# A minibinder against a bacterial diamine N-acetyltransferase

The starting design is a 76-residue minibinder with three helices, set against a bacterial diamine N-acetyltransferase. All structures here are generated by a model, and every effect on binding is predicted from them, not measured.

Target: MTILETERLTLRKLSVDDAPFMLDLLNQPSFIQFIGDRGVRTLDDARDFIAKRYIPAYERLGFGIYLTSLKEDQTPIGICGLVKRDGLDDVDVGYAYLPKYWSKGYASESVSAVLAYARDELGIHRILGITTPDNTGSIRVLEKAGLKFERMVTLPGEEADLKLFAMDV

Starting design: METPRQRFERVARELLQPARTEEEEREQKRLIDENMREAGEELDKNGGLAIMASAESRKLFLALHARYKELKKKLQ

Backbone model:
């Protein structure tokens, strides 16, 4: 079921039938490097991951990570949505796209639409974006979508800092 | 007490120690797979942010992923 549409994209809830795409996405070196390795190695792993990690969020929270597809032919290109992390008061936006679809404005387009959906349909009035300082691509996506840098987050016992971006509506 | 990032980095380095026999390689492959599934559960928490903020942790993720693929190909 489509959650929202943009000029070029559709976003819908993931289903276990999306496992072939998710297996490919979750094993991209860029995904491993910037998001981490989720240990998803086979189609069965991917079905299990979707069923246990993504689908329950839709029912429990009313939101989650959505499959992003090109409107013109329904080709899946990435994921985008909202995450609620333990220990943070506000939700944050997350996204990941296959490298061949980078630098085409898709990530900013989907992030902007997800932010509007959160405000208008979910009643969420503060949304975070969290990224490493050296992830210039993510910073551009967040800024273009309207999030503004607020502060550095320094974690106890750590030397590395994260940039926290936010949007209040 | 050891942070989730410190634990991930310690375990990852242990798992990347050379394996000397095919049986050790099969065990190494299984343990890498298990470690990455556990790390995935941490990524939704604030401790996961510390893991991904660390350049060392990001290098170890890539190294474990590469080793797993190598073992999968070798041990088919």
């Amino acid at each position: 079921m489509t959650i929202l549409e943009t000029e070029r994209l559709t976003l819908r809830k993931l289903s276990v039938d999306d496992a072939p795409f998710m297996l490919d996405l979750l094993n991209q070196p860029s995904f491993i490097q910037f998001i981490g390795d989720r240990g998803v190695r086979t189609l069965d792993d991917a079905r299990d991951f979707i069923a246990k990690r993504y689908i329950p969020a839709y029912e429990r929270l009313g939101f989650g990570i959505y499959l992003t597809s090109l409107k013109e032919d329904q080709t899946p290109i990435g994921i985008c949505g909202l995450v609620k992390r333990d220990g943070l008061d506000d939700v944050d936006v997350g996204y990941a796209y296959l490298p061949k679809y980078w630098s085409k404005g898709y990530a900013s387009e989907s992030v902007s639409a997800v932010l509007a959906y959160a405000r208008d349909e979910l009643g969420i009035h503060r949304i975070l974006g969290i990224t490493t300082p050296d992830n210039t691509g993510s910073i551009r996506v967040l800024e273009k979508a309207g999030l503004k840098f607020e502060r550095m987050v320094t974690l106890p016992g750590e030397e590395a800092d994260l940039k926290l971006f936010a949007m209040d509506v | 007490m050891e942070t989730p990032r410190q634990r991930f980095e310690r375990v990852a380095r242990e798992l990347l120690q050379p394996a000397r026999t095919e049986e050790e390689e099969r065990e190494q492959k299984r343990l890498i797979d298990e470690n990455m599934r556990e790390a995935g559960e941490e990524l939704d928490k604030n401790g996961g942010l510390a893991i991904m903020a660390s350049a060392e942790s990001r290098k170890l993720f890539l190294a474990l992923h590469a080793r797993y693929k190598e073992l999968k190909k070798k041990l088919q």

The binder's second and third helices lie along target residues I32 to R41, and the second also forms salt bridges with target R38, R41, D45 and R53. The loop joining these helices reaches target F34, I35, I130 and L162, while the first helix touches target E158. Each trial mutates the current lead, initially this design.

## The helices and their connecting loop

Trial 1 is D44→L/M52→L/H65→F. Binder D44 forms salt bridges with target R38 and R53, M52 rests on target F34, I35 and G36, and H65 meets target N27 and I32. The variant comes out far behind in the prediction, with no reliable placement on the target. Losing the salt bridges may contribute, but the three effects cannot be separated.

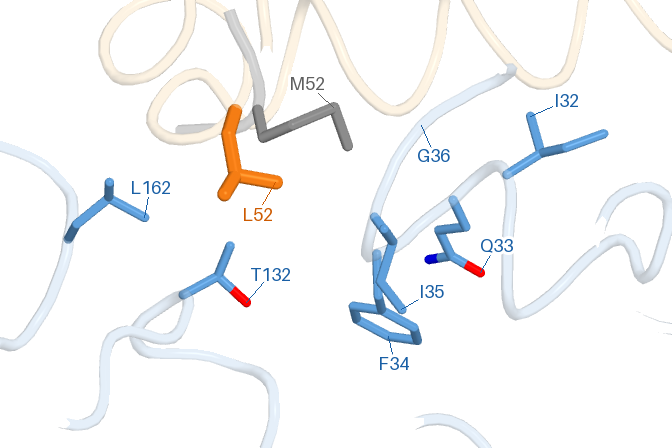
M52→L beside target F34, I35 and G36, with the old side chain gray, the new one orange and target residues blue. These views use one predicted model apiece and draw its polar contacts as dashes; the discussion ignores those that don't recur across predictions.

Trial 2, D33→L/L62→Y/H65→W, replaces binder D33, which pairs with target R41, along with L62, against target I32 and Q33, and H65, against target N27 and I32. The prediction puts it far behind, and its position is uncertain. Perhaps two larger rings crowd the surface around target I32 while leucine gives up a charge pair.

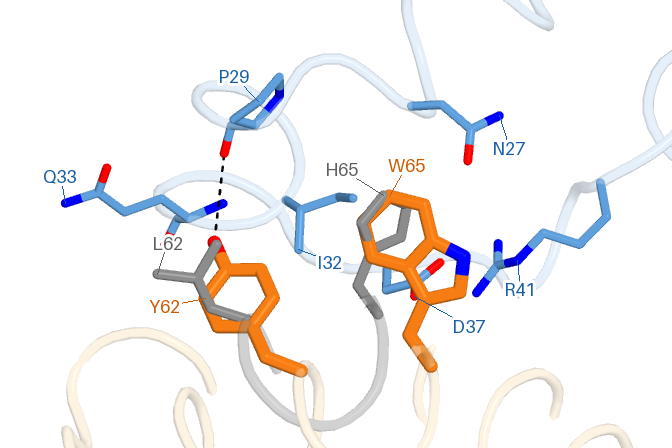
H65→W and L62→Y near target N27, I32 and Q33.

In trial 3, M36→R/E41→K/L43→W, the original binder residues lie against target D37 (M36), graze target R53 (E41) and cover target G36 and R38 (L43). This design falls far behind in the prediction and finds no dependable pose. Added positive charge near target arginines could be responsible, as could tryptophan's bulk.

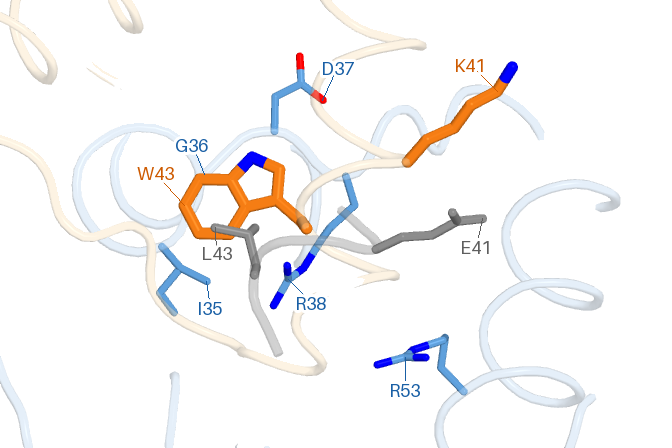
L43→W and E41→K near target G36, R38 and R53.

Trial 4 combines L43→A/D44→R/F61→L. Binder L43 contacts target G36 and R38, D44 pairs with target R38 and R53, and F61 lies over target G36 and D37. It comes out behind in the prediction, without a trustworthy pose. Arginine at 44 would face like charges, though the two smaller side chains may also matter.

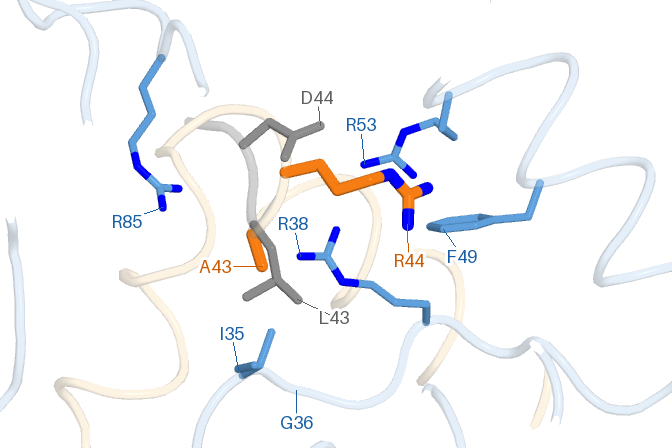
D44→R and L43→A near target R38 and R53, with the variant laid onto the earlier design's pose.

Trial 5 makes only D44→V, at the binder aspartate that bridges target R38 and R53. The variant lands far behind in the prediction and cannot be placed with confidence. Valine offers the arginines no countercharge and suits helices poorly. Since designs with leucine or arginine here also trail, the negative charge is the likelier requirement.

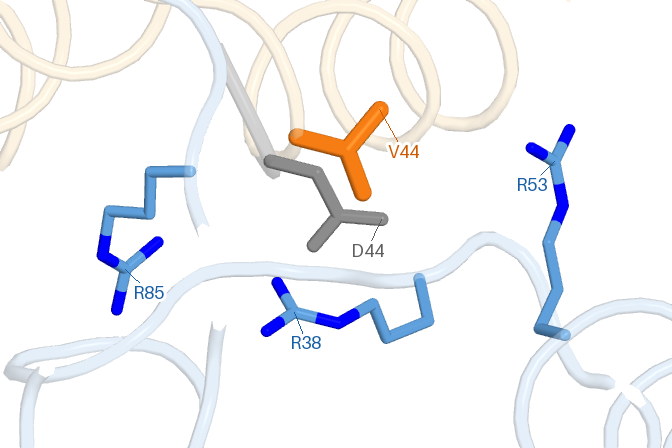
D44→V beside target R38, R53 and R85.

Trial 6, K45→Y, changes a binder loop residue with no consistent target contact. It comes out behind in the prediction, again with an uncertain pose. The contacts do not explain why.

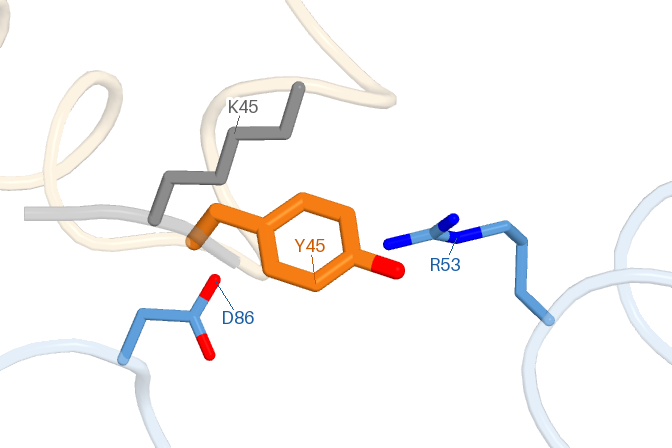
K45→Y near target R53 and D86.

## The third helix and target I32

Trial 7 is F61→M, where the binder's ring lies over target G36 and D37. The mutation comes out ahead in the prediction and enters the current lead. Methionine keeps both contacts and adds target I32, so its flexible, nonpolar chain probably fits this surface better. Elsewhere, binder E41 gains a salt bridge with target R53, and L49 loses touch with target I130.

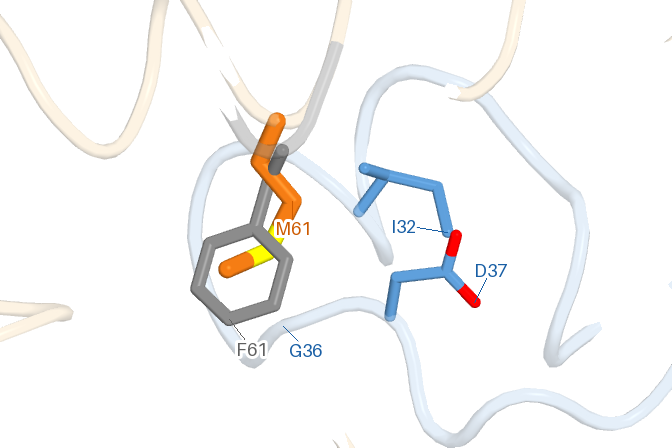
F61→M against target I32, G36 and D37.

Trial 8 makes H65→L. In the current lead, this binder histidine hydrogen-bonds to target N27 and leans on target I32. The prediction leaves the variant far behind. Leucine still reaches target I32 but cannot form the hydrogen bond, and the binder also loses the D33 salt bridge to target R41 and the M61 contact with target I32. Together with the phenylalanine and tryptophan variants, this suggests a need for a compact polar side chain.

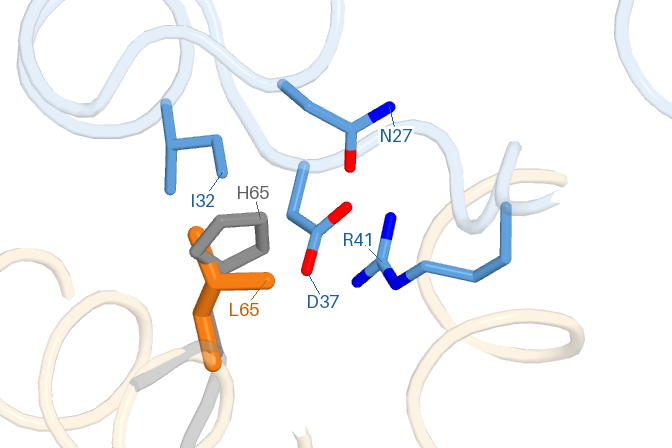
H65→L near target N27, I32 and D37.

## Along target F34 to G39

Trial 9 is M36→A/R37→K/M52→I. Binder M36 touches target D37 and R41, R37 pairs with target D45 close to the like charge of target R41, and M52 covers target F34, I35 and G36. The set comes out ahead in the prediction, and all three mutations are carried forward.

Binder A36 still touches target D37. K37 keeps the salt bridge and the nearby like charge, and adds a hydrogen bond to the backbone of target G39. I52 sits on target F34 and I35, with a new backbone hydrogen bond to F34. Farther away, binder R5 switches its salt bridge from target E158 to E159, and E41 loses its bridge to target R53. The new backbone bonds may help, but no single mutation can take the credit.

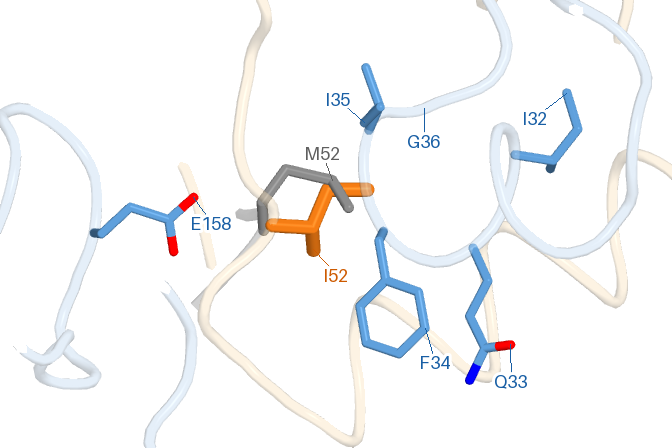
M52→I beside target F34, I35 and G36.

Trial 10 brings A50→Y/I52→W/A53→H. Binder A50 only brushes target F34, I35, R38 and R85, I52 holds target F34 and I35, and A53 meets target E158, A160 and L162. The result is far behind the current lead in the prediction. All three new rings make only glancing contacts, and binder L49 loses target F31, I65 and G94. Their combined bulk probably keeps the loop from seating.

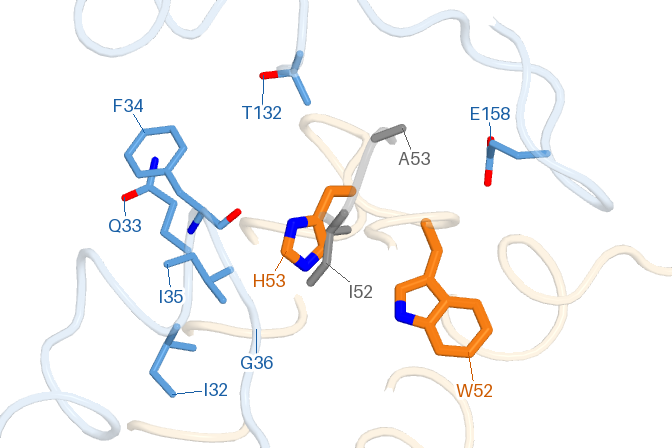
A53→H and I52→W near target F34, T132 and E158.

Trial 11, M61→K, alters the binder methionine lying across target I32, G36 and D37. It comes out behind in the prediction. Lysine merely skims target I32, and binder L49 loses target F31. Although target D37 is acidic, the site seems to prefer nonpolar packing to a positive charge.

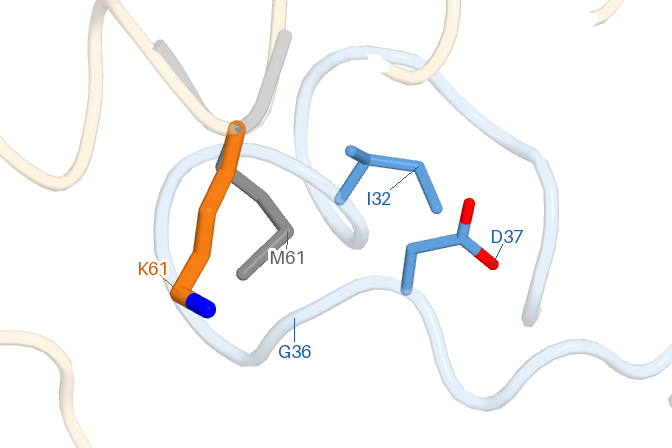
M61→K near target I32, G36 and D37.

## The binder loop from N46 to I52

Trial 12 is A50→G, at the binder alanine that lightly touches target F34, I35, R38 and R85. The prediction puts it ahead, and it becomes the current lead. Glycine's own contacts are equally light, but binder I51 now reaches target T131 and R5 rests on target E158. Binder Q6 replaces T3 in hydrogen-bonding to target E159, while H65 loses its packing against target N27. Extra room or backbone freedom may let the loop settle, consistent with the poor showing of the tyrosine-containing variant.

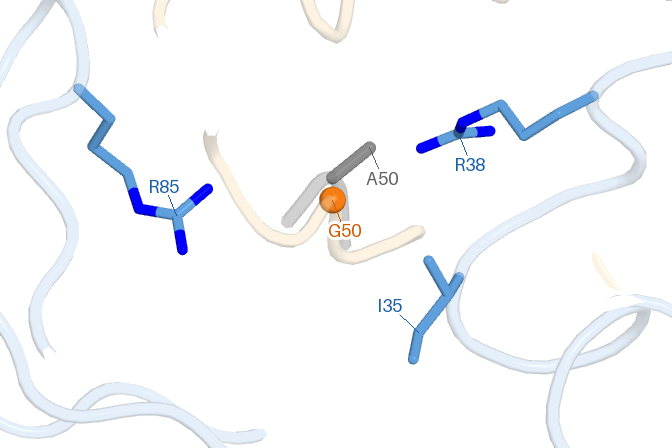
A50→G near target I35, R38 and R85.

In trial 13, N46→A shortens a binder residue that grazes target A57, R60, L61, K84 and D86. The variant comes out about level in the prediction and is not kept. Alanine has no lasting target contact, suggesting that those light touches contribute little.

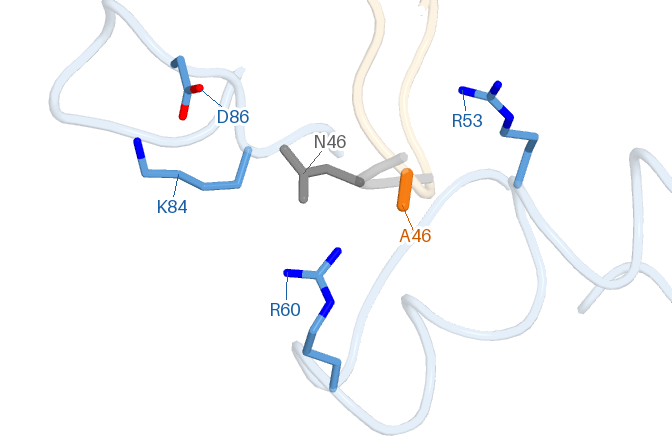
N46→A near target R60, K84 and D86.

Trial 14 makes I52→S. The binder isoleucine packs against target F34 and I35, and its backbone hydrogen-bonds to F34. The variant drops far behind in the prediction. Serine only brushes target F34, I35 and T132, and the backbone bond disappears. Binder G48 also loses its hydrogen bond to target Y54, and M61 loses target I32 and D37, although H65 gains a bond to target N27. Serine is probably too small and polar for a site where tryptophan may be too large.

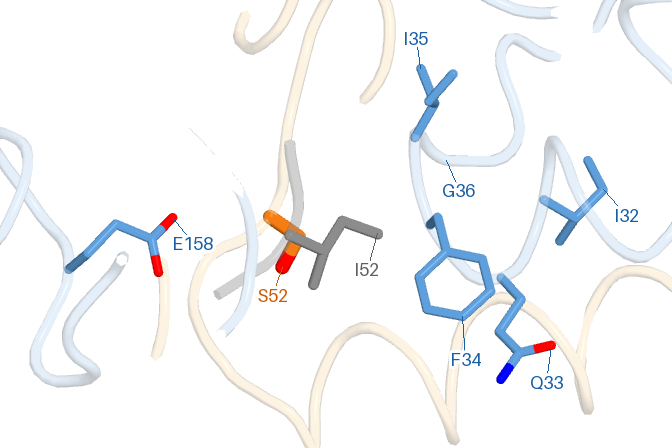
I52→S beside target F34 and I35.

Trial 15, I51→V, trims the binder residue resting on target I130, T131 and L162. The prediction is essentially a tie, so the current lead stays. Valine gives up target T131 but keeps the two hydrophobic partners, which appear to be enough.

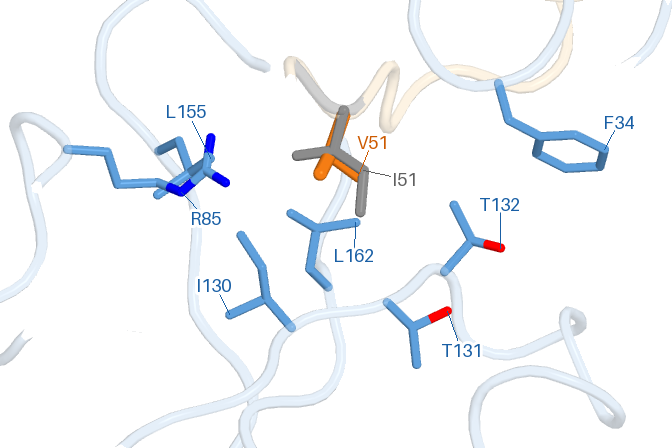
I51→V near target I130, T131 and L162.

## The whole interface

The best design is the one from trial 12, carrying M36→A/R37→K/A50→G/M52→I/F61→M. It comes out far ahead of the start in the prediction, with a confidently modelled interface.

Final design: METPRQRFERVARELLQPARTEEEEREQKRLIDENAKEAGEELDKNGGLGIIASAESRKLMLALHARYKELKKKLQ

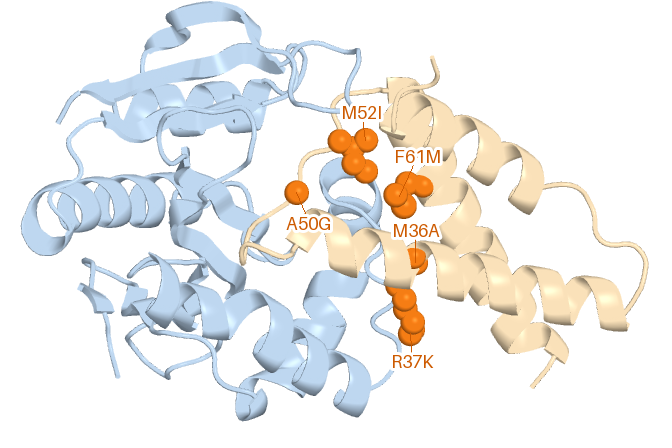
The final complex, with the target pale blue, the binder pale orange and side chains that differ from the start as orange spheres.

The predictions favor a closely fitted binder loop: glycine at 50, isoleucine or valine at 51 against target I130 and L162, and a medium-sized hydrophobic residue at 52 against target F34 and I35. Isoleucine serves at 52, though it arrived with other mutations, and leucine appeared only in a trailing combination. Binder L49, never mutated, lies against target F31, I35, I65, G94 and Y95.

On the helices, the predictions favor aspartate at 44 facing target R38 and R53, flexible nonpolar methionine at 61 over target I32, G36 and D37, and histidine at 65, which ends up hydrogen-bonded to target D37. Binder D33 and K37 supply further salt bridges to target R41 and D45, though neither was tested alone.

The predictions weigh against removing the negative charge at 44, lysine at 61, leucine at 65, serine at 52, tyrosine at 45, and crowding the loop with several bulky rings.